The starting design was a 115-residue nanobody that sat against its target, the ribosomal protein eL22-like of jawed vertebrates, using all three of its binding loops (CDRs). Every structure and outcome described here was computed, and none has been checked by experiment.

Target sequence: MAPKKDKKPKKSTWKFNLDLTHAVEDGIFDSGNFEQFLREKVKVNGKTGNLGNVVHIERFKNKIIVVSEKQFSKRYLKYLTKKYLKKNNLRDWLRVVASDKETYELRYFQISQDEDESESED

Starting nanobody: QLQLVESGGGLVQAGGSMRLSCAASRNTRDHVVGWHRQAPGKQRELVAKILGGFPNYADSVKGRFTISRDNTKNTVYLQMNSLKVEDTAVYYCAARRPGRSDYYWGQGTQVTVSS

Backbone model:
């Protein structure tokens, strides 16, 4: 039996980022519309439209920042983002990719390769 | 190697219309394709761009210019209406992959708007 256990401080705040920069700059993604979608769709205590002082969503420099005082998983943010992409017919263009422990970003699908064997050929 | 060739430029009176064409050497449906312009003594500026079915415009041309794409001809168009003398510039077609900053450029086509 492993004796244990150090008593760890409980985590009381969850913070995740979604980087929309390329998609917004290319003109394919409306970050304001997405922010509103998140405000409407995030569930707190099993209910949507129930953010109160528990979940804070803000938009800064083409990034969305989600801060939650209740359990909020990175995978839940991914799920909502994919739902938004599907609703807005963007699934053919964009996928949600982890860029670090607390951050997702939108990356483009690679649509085709032509006769050029190198992407960086000049 | 992606090659871009512009055509359709020339002289037009103010208030007139003109359509520019950008023919690509291969399919560009996975590229951001756009039009930039450079007036004498000024920096090159973005006029319009398109990725998939999503066009974007500079404020100075919004409502007057329309960008469109014909994938069967590998060609992107810029329809320019209600032209003003200040639209006079060399217009360049440019393409880049989404999320990238490395551009392929055409040679440019002169548009001159006379009063």
């Amino acid at each position: 039996m492993a004796p244990k256990k150090d008593k760890k401080p409980k985590k009381s705040t969850w913070k995740f980022n979604l980087d929309l920069t390329h998609a917004v700059e290319d003109g394919i993604f409306d970050s304001g519309n997405f922010e509103q979608f998140l405000r409407e769709k995030v569930k707190v205590n099993g209910k949507t439209g129930n953010l109160g002082n528990v979940v804070h969503i803000e938009r800064f420099k083409n990034k969305i920042i989600v801060v939650s005082e209740k359990q909020f998983s990175k995978r839940y943010l991914k799920y909502l983002t994919k739902k938004y992409l599907k609703k807005n017919n963007l699934r053919d263009w964009l996928r949600v990719v982890a860029s670090d422990k607390e951050t997702y970003e939108l990356r483009y699908f690679q649509i085709s390769q032509d006769e050029d064997e190198s992407e960086s050929e000049d | 190697q992606l090659q871009l060739v512009e055509s359709g430029g020339g002289l037009v009176q103010a208030g007139g219309s003109m359509r520019l064409s950008c023919a690509a050497s291969r399919n560009t449906r996975d590229h951001v394709v756009g039009w930039h312009r450079q007036a004498p003594g000024k920096q090159r500026e973005l006029v319009a761009k398109i990725l998939g079915g999503f066009p974007n415009y500079a404020d100075s041309v919004k409502g007057r210019f329309t960008i469109s794409r014909d994938n069967t001809k590998n060609t992107v168009y810029l329809q320019m209406n209600s032209l003003k003398v200040e639209d006079t510039a060399v217009y360049y077609c440019a393409a880049r992959r989404p999320g990238r900053s490395d551009y392929y450029w055409g040679q440019g086509t002169q548009v001159t708007v006379s009063s």

Residues are numbered sequentially along each chain, not by an antibody scheme. In CDR2, the binder's L51 lay against target I28, W93 and Y108, and its F54 against target I28 and L90. Binder K49 and N56 hydrogen-bonded to the target backbone at E25 and G27, respectively. The target's D26, on a helix, met binder V32, formed a salt bridge with binder R96 and hydrogen-bonded to the backbone of binder G99.

Elsewhere in CDR3, P98 rested on target Y108 and R97 paired with target E119. In CDR1, R26 paired with target D114, while D30 touched target I111 and hydrogen-bonded to target S112. Each round edited the best binder so far, called the template.

Round 1 tried D30F+P98A, and predicted binding was much weaker. The edits replaced the aspartate bonded to target S112 and the proline on target Y108. The variant could not be placed reliably, so its contacts are unknown, and this round alone could not apportion the loss.

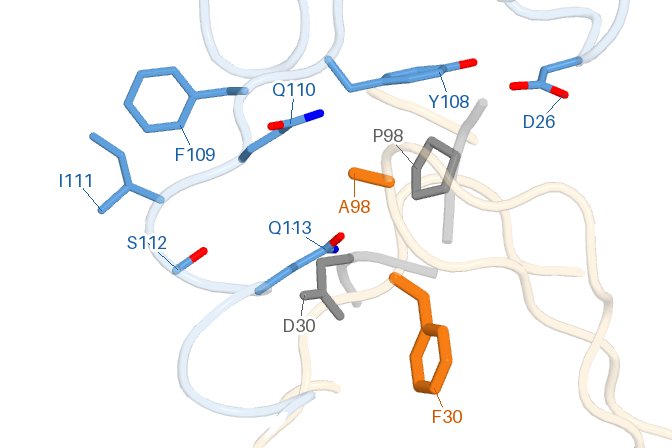
D30F+P98A near target Y108, I111 and S112, with old side chains gray, new ones orange and target residues blue. Here and below, any dashes link polar atoms that lie close in one sampled model; the text goes by what most predictions agree on, which may be fewer bonds.

Round 2 made D30F alone, which left the nanobody far less likely to bind, by the model. Again no dependable pose emerged, so this edit was enough to do the damage. A phenyl ring cannot replace the hydrogen bond to target S112, which may be part of the reason.

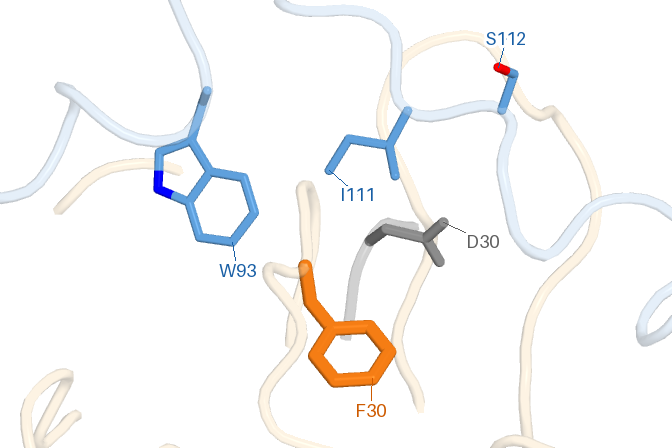
D30F beside target W93, I111 and S112.

With L51Y in round 3, predicted binding was greatly reduced. The leucine had fitted among target I28, W93 and Y108, whereas the tyrosine variant had no trustworthy placement. That hydrophobic cluster may lack room for a rigid ring tipped with a hydroxyl.

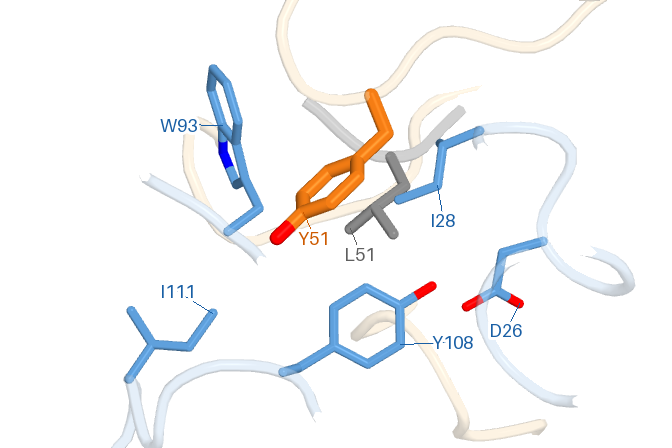
L51Y among target I28, W93 and Y108.

Round 4 tested D30I, and predicted binding was far weaker. Isoleucine might seem a natural partner for target I111, but the model found no convincing arrangement. Together with D30F, this suggests that position 30 needs a side chain able to form hydrogen bonds.

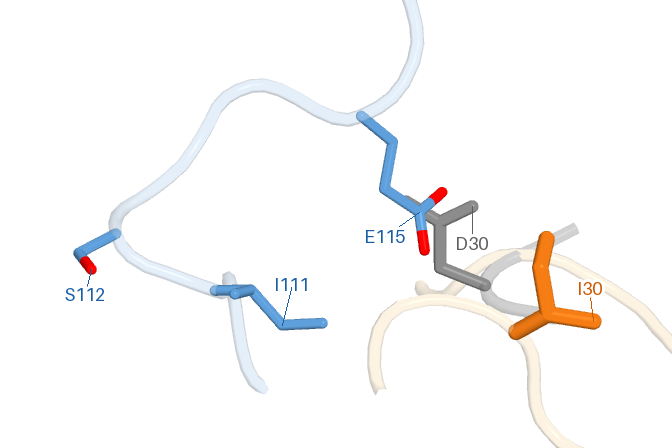
D30I near target I111, S112 and E115.

R29M+N56L, in round 5, reduced predicted binding. Binder R29 had only grazed target W93, while N56 had bonded to the backbone of target G27. Leucine's side chain cannot make that bond, a plausible cost, but the new pose was uncertain and the two edits were not separated. The starting design remained the template.

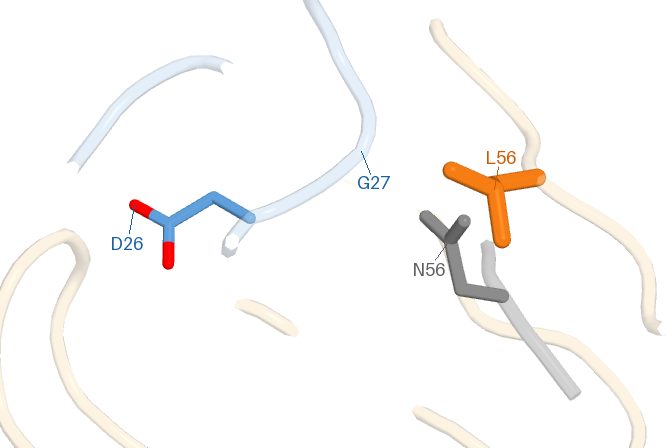
N56L beside target D26 and G27.

Round 6 introduced R29Y, and predicted binding was stronger. Where arginine had scarcely reached target W93, tyrosine settled against it, and the nanobody shifted its pose. An aromatic ring offers tryptophan a broad, mostly nonpolar surface, which probably explains the gain. This variant became the template.

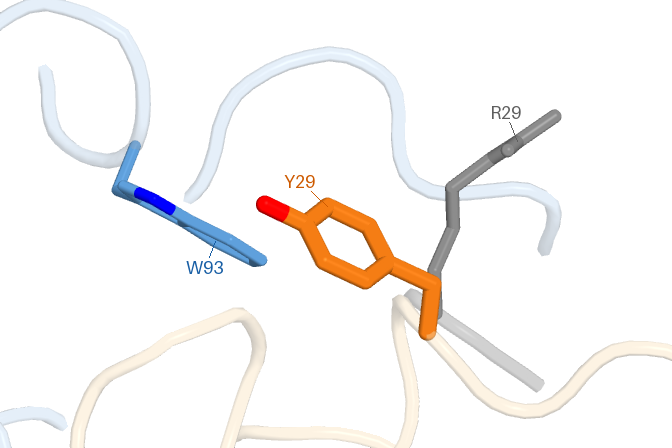
R29Y next to target W93.

Round 7 combined R26W+G52F+G99Q and left predicted binding essentially unchanged. Binder R26 by now only brushed target E115 and E119, and tryptophan found no lasting partner. Binder F52 lay against target W93 and Y108, where glycine had hardly reached W93. Binder Q99 kept the backbone bond to target D26 and added contact with target H22 and Y108.

However, the pose moved and binder L51 lost its contact with target W93. The new packing may simply have displaced the old, so added contacts need not mean a better interface. The edits were not kept.

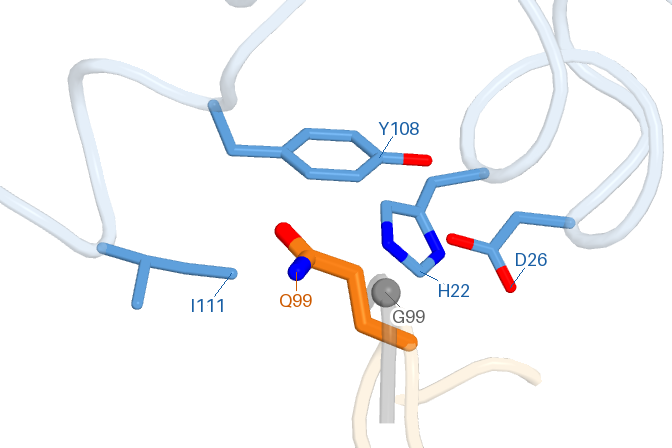
G99Q with target H22, D26 and Y108.

After D30R+R97S in round 8, the design was more likely to bind, by the model. In a shifted pose, binder R30 kept the contact with target I111, added one with W93, and hydrogen-bonded to the target backbone at D92 in place of the old bond to S112. Binder R97 had been lying against target Q113, while serine only skimmed target D114 and E115.

Arginine plausibly suits position 30 because its long stem can pack while its tip donates hydrogen bonds. The contacts point toward D30R, though it was not tested alone. Both edits entered the template.

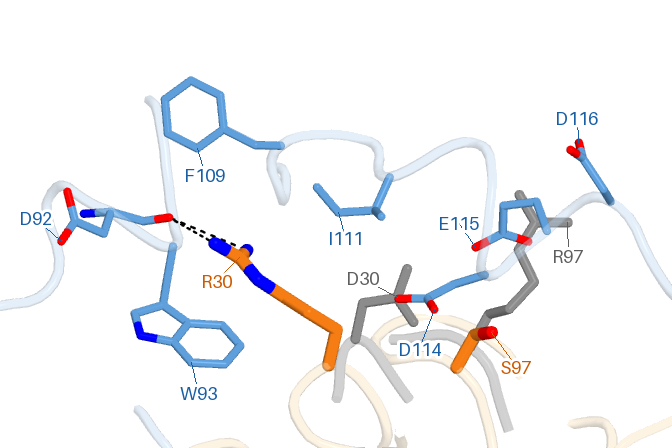
D30R+R97S with target D92, W93, I111, D114 and E115.

In round 9, H31F+S97R made no appreciable difference to predicted binding. Binder H31 had touched target D114, and phenylalanine held no consistent contact. The restored R97 formed a salt bridge with target D116, where serine had offered little. Either a loss and a gain cancelled, or this acidic stretch of the target contributes little. The template stayed as it was.

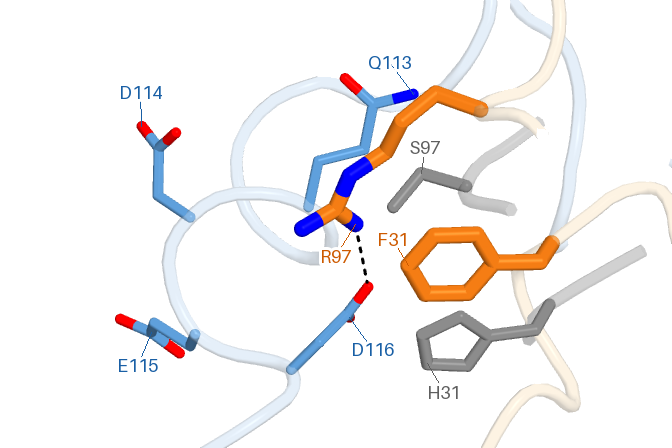
H31F+S97R near target Q113, D114, E115 and D116.

Round 10 applied S97R+P98A+R100E, and predicted binding improved. Binder A98 rested on target Y108 as proline had, R97 found no stable partner, and E100 gave up the salt bridge that arginine had made with target E115. These contacts do not explain the gain, and no single edit can take the credit. All three were carried forward, returning position 97 to its original arginine.

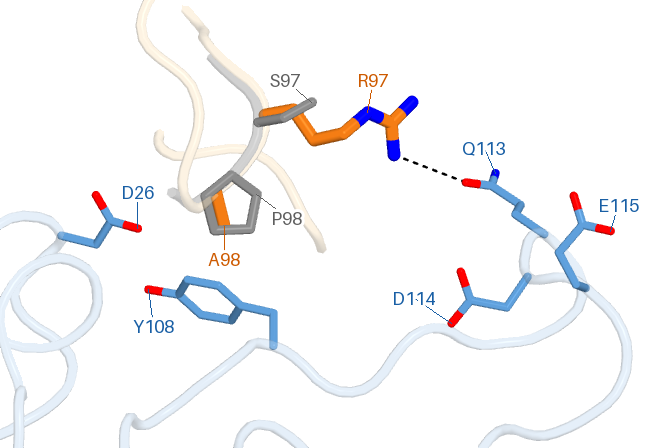
S97R and P98A with target D26, Y108, Q113, D114 and E115.

K49T+N56Y+A98L followed in round 11, with much weaker predicted binding. Binder T49 bonded to the target backbone at D26, where lysine had reached E25, and touched target I28. Binder Y56 exchanged the bond to target G27 for packing against I28 and L90, and binder L98 spread from target Y108 onto W93 and I111.

The pose shifted, and although binder Y103 gained a hydrogen bond to target D26, binder R30 lost target D92 and W93, and binder L51 lost target Y108. The edits together seem to have pulled the nanobody off more valuable contacts, and they were dropped.

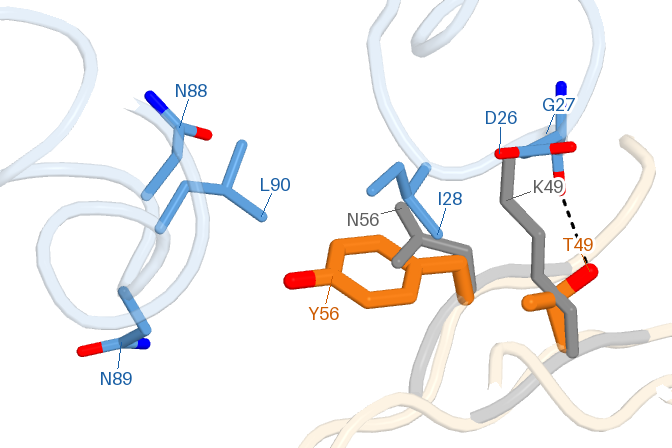
K49T and N56Y near target D26, G27, I28 and L90, with the old binder laid onto the new pose.

Round 12 brought L51M+F54Y, and predicted binding fell sharply. Methionine touched the same target residues as leucine. Binder Y54 kept target I28 and L90 but lost W93, which F54 reached in the template, and binder N56 no longer packed against target G27. Both edits look conservative, so this patch probably demands a close fit, though either could have been responsible.

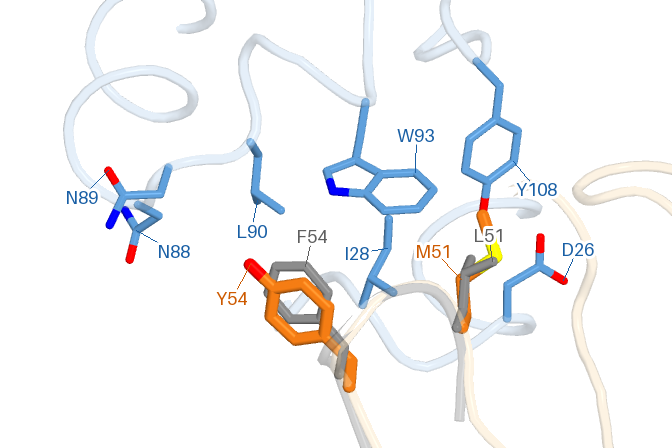
L51M+F54Y among target I28, L90, W93 and Y108.

Y29L, in round 13, made the nanobody less likely to bind, by the model. Tyrosine had lain against target W93, but leucine made only glancing contact with target W93 and D114. Hydrophobicity alone appears insufficient here, and the reach and flat face of the ring probably matter.

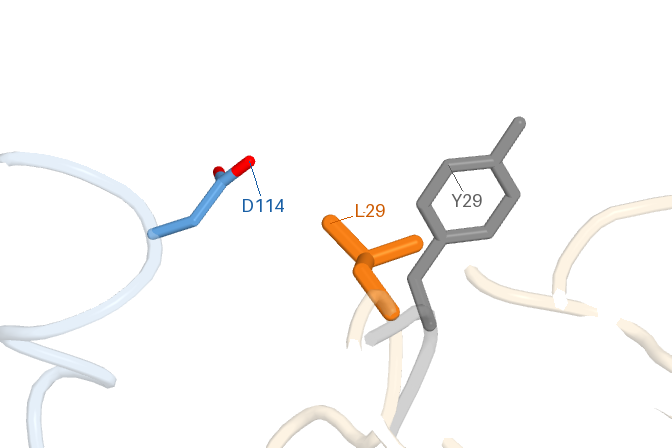
Y29L near target D114, with the old binder laid onto the new pose.

Round 14 tested A98D, which greatly reduced predicted binding. Aspartate still touched target Y108, but the pose moved. Binder R30 switched its hydrogen bond from the backbone of target D92 to that of F109, and binder K49 gained contact with target D26. A carboxylate is probably costly against an aromatic ring and near the acidic target D26, where proline and alanine had both been tolerated.

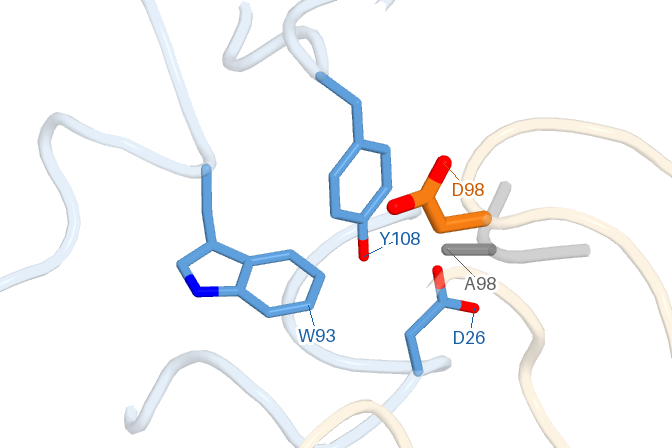
A98D beside target D26, W93 and Y108.

With R30F in round 15, predicted binding was far weaker. The edit removed the arginine that bonded to target D92 and lay along W93 and I111, and the variant could not be positioned with confidence. As in rounds 2 and 4, a purely hydrophobic side chain seemed unsuited to position 30.

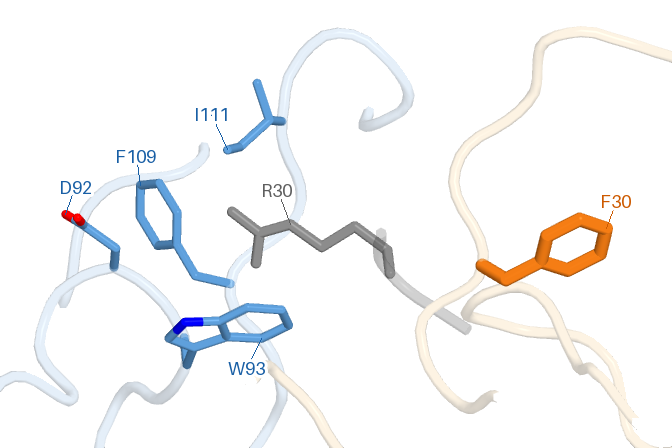
R30F near target D92, W93 and I111, with the variant laid onto the earlier design's pose.

Round 16 paired R30N+N56D, and predicted binding was reduced. Binder N30 lost arginine's bond to target D92 and only brushed target W93 and S112, probably being too short. Binder D56 hardly reached target G27 and lost the backbone bond, perhaps because aspartate lacks asparagine's hydrogen-bond donor. Either loss could have contributed.

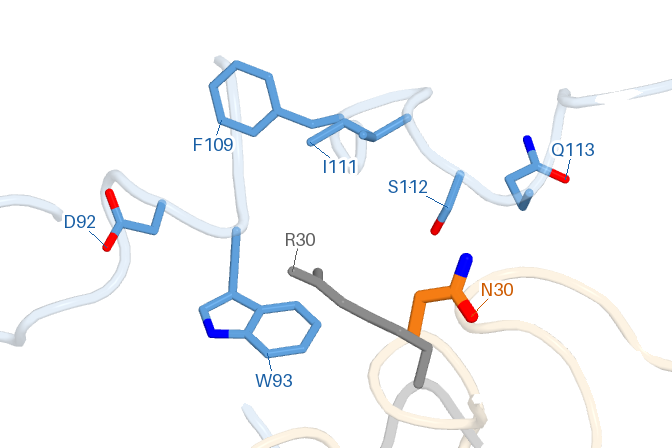
R30N with target D92, W93, I111 and S112.

The best design overall was the template from round 10, which differed from the start by R29Y+D30R+P98A+R100E. Its predicted binding was much stronger than that of the starting design, although confidence in the modelled interface was only moderate.

Final nanobody: QLQLVESGGGLVQAGGSMRLSCAASRNTYRHVVGWHRQAPGKQRELVAKILGGFPNYADSVKGRFTISRDNTKNTVYLQMNSLKVEDTAVYYCAARRAGESDYYWGQGTQVTVSS

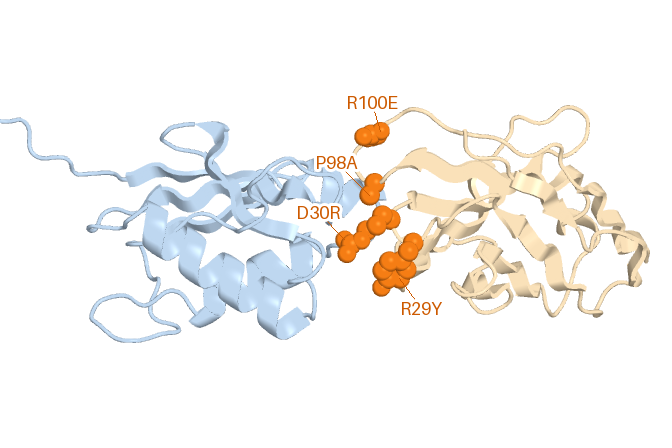
The whole final complex, with the target pale blue, the binder pale orange and the side chains that differ from the start as orange spheres.

Against this target, the predictions favor a binder that covers the hydrophobic surface of I28, L90, W93 and Y108 and makes hydrogen bonds around it. On the binder, that means L51 and F54 on the patch, an aromatic ring at 29 against target W93, and a small nonpolar residue at 98 against target Y108. Position 30 does best with a long hydrogen-bond donor, arginine, reaching the backbone of target D92. The best design also keeps K49 and N56 bonded to the target backbone at E25 and G27, and V32, R96 and the backbone of G99 around target D26, although V32 and R96 were never varied.

The predictions disfavor purely hydrophobic residues at binder position 30, tyrosine at 51, leucine in place of the ring at 29 and a negative charge at 98. Every combination that altered binder K49, F54 or N56 also fared worse, though none isolated those positions. Salt bridges to the target's acidic tail brought no consistent predicted benefit, and extra packing did not help when it came at the expense of existing contacts with target W93 and Y108.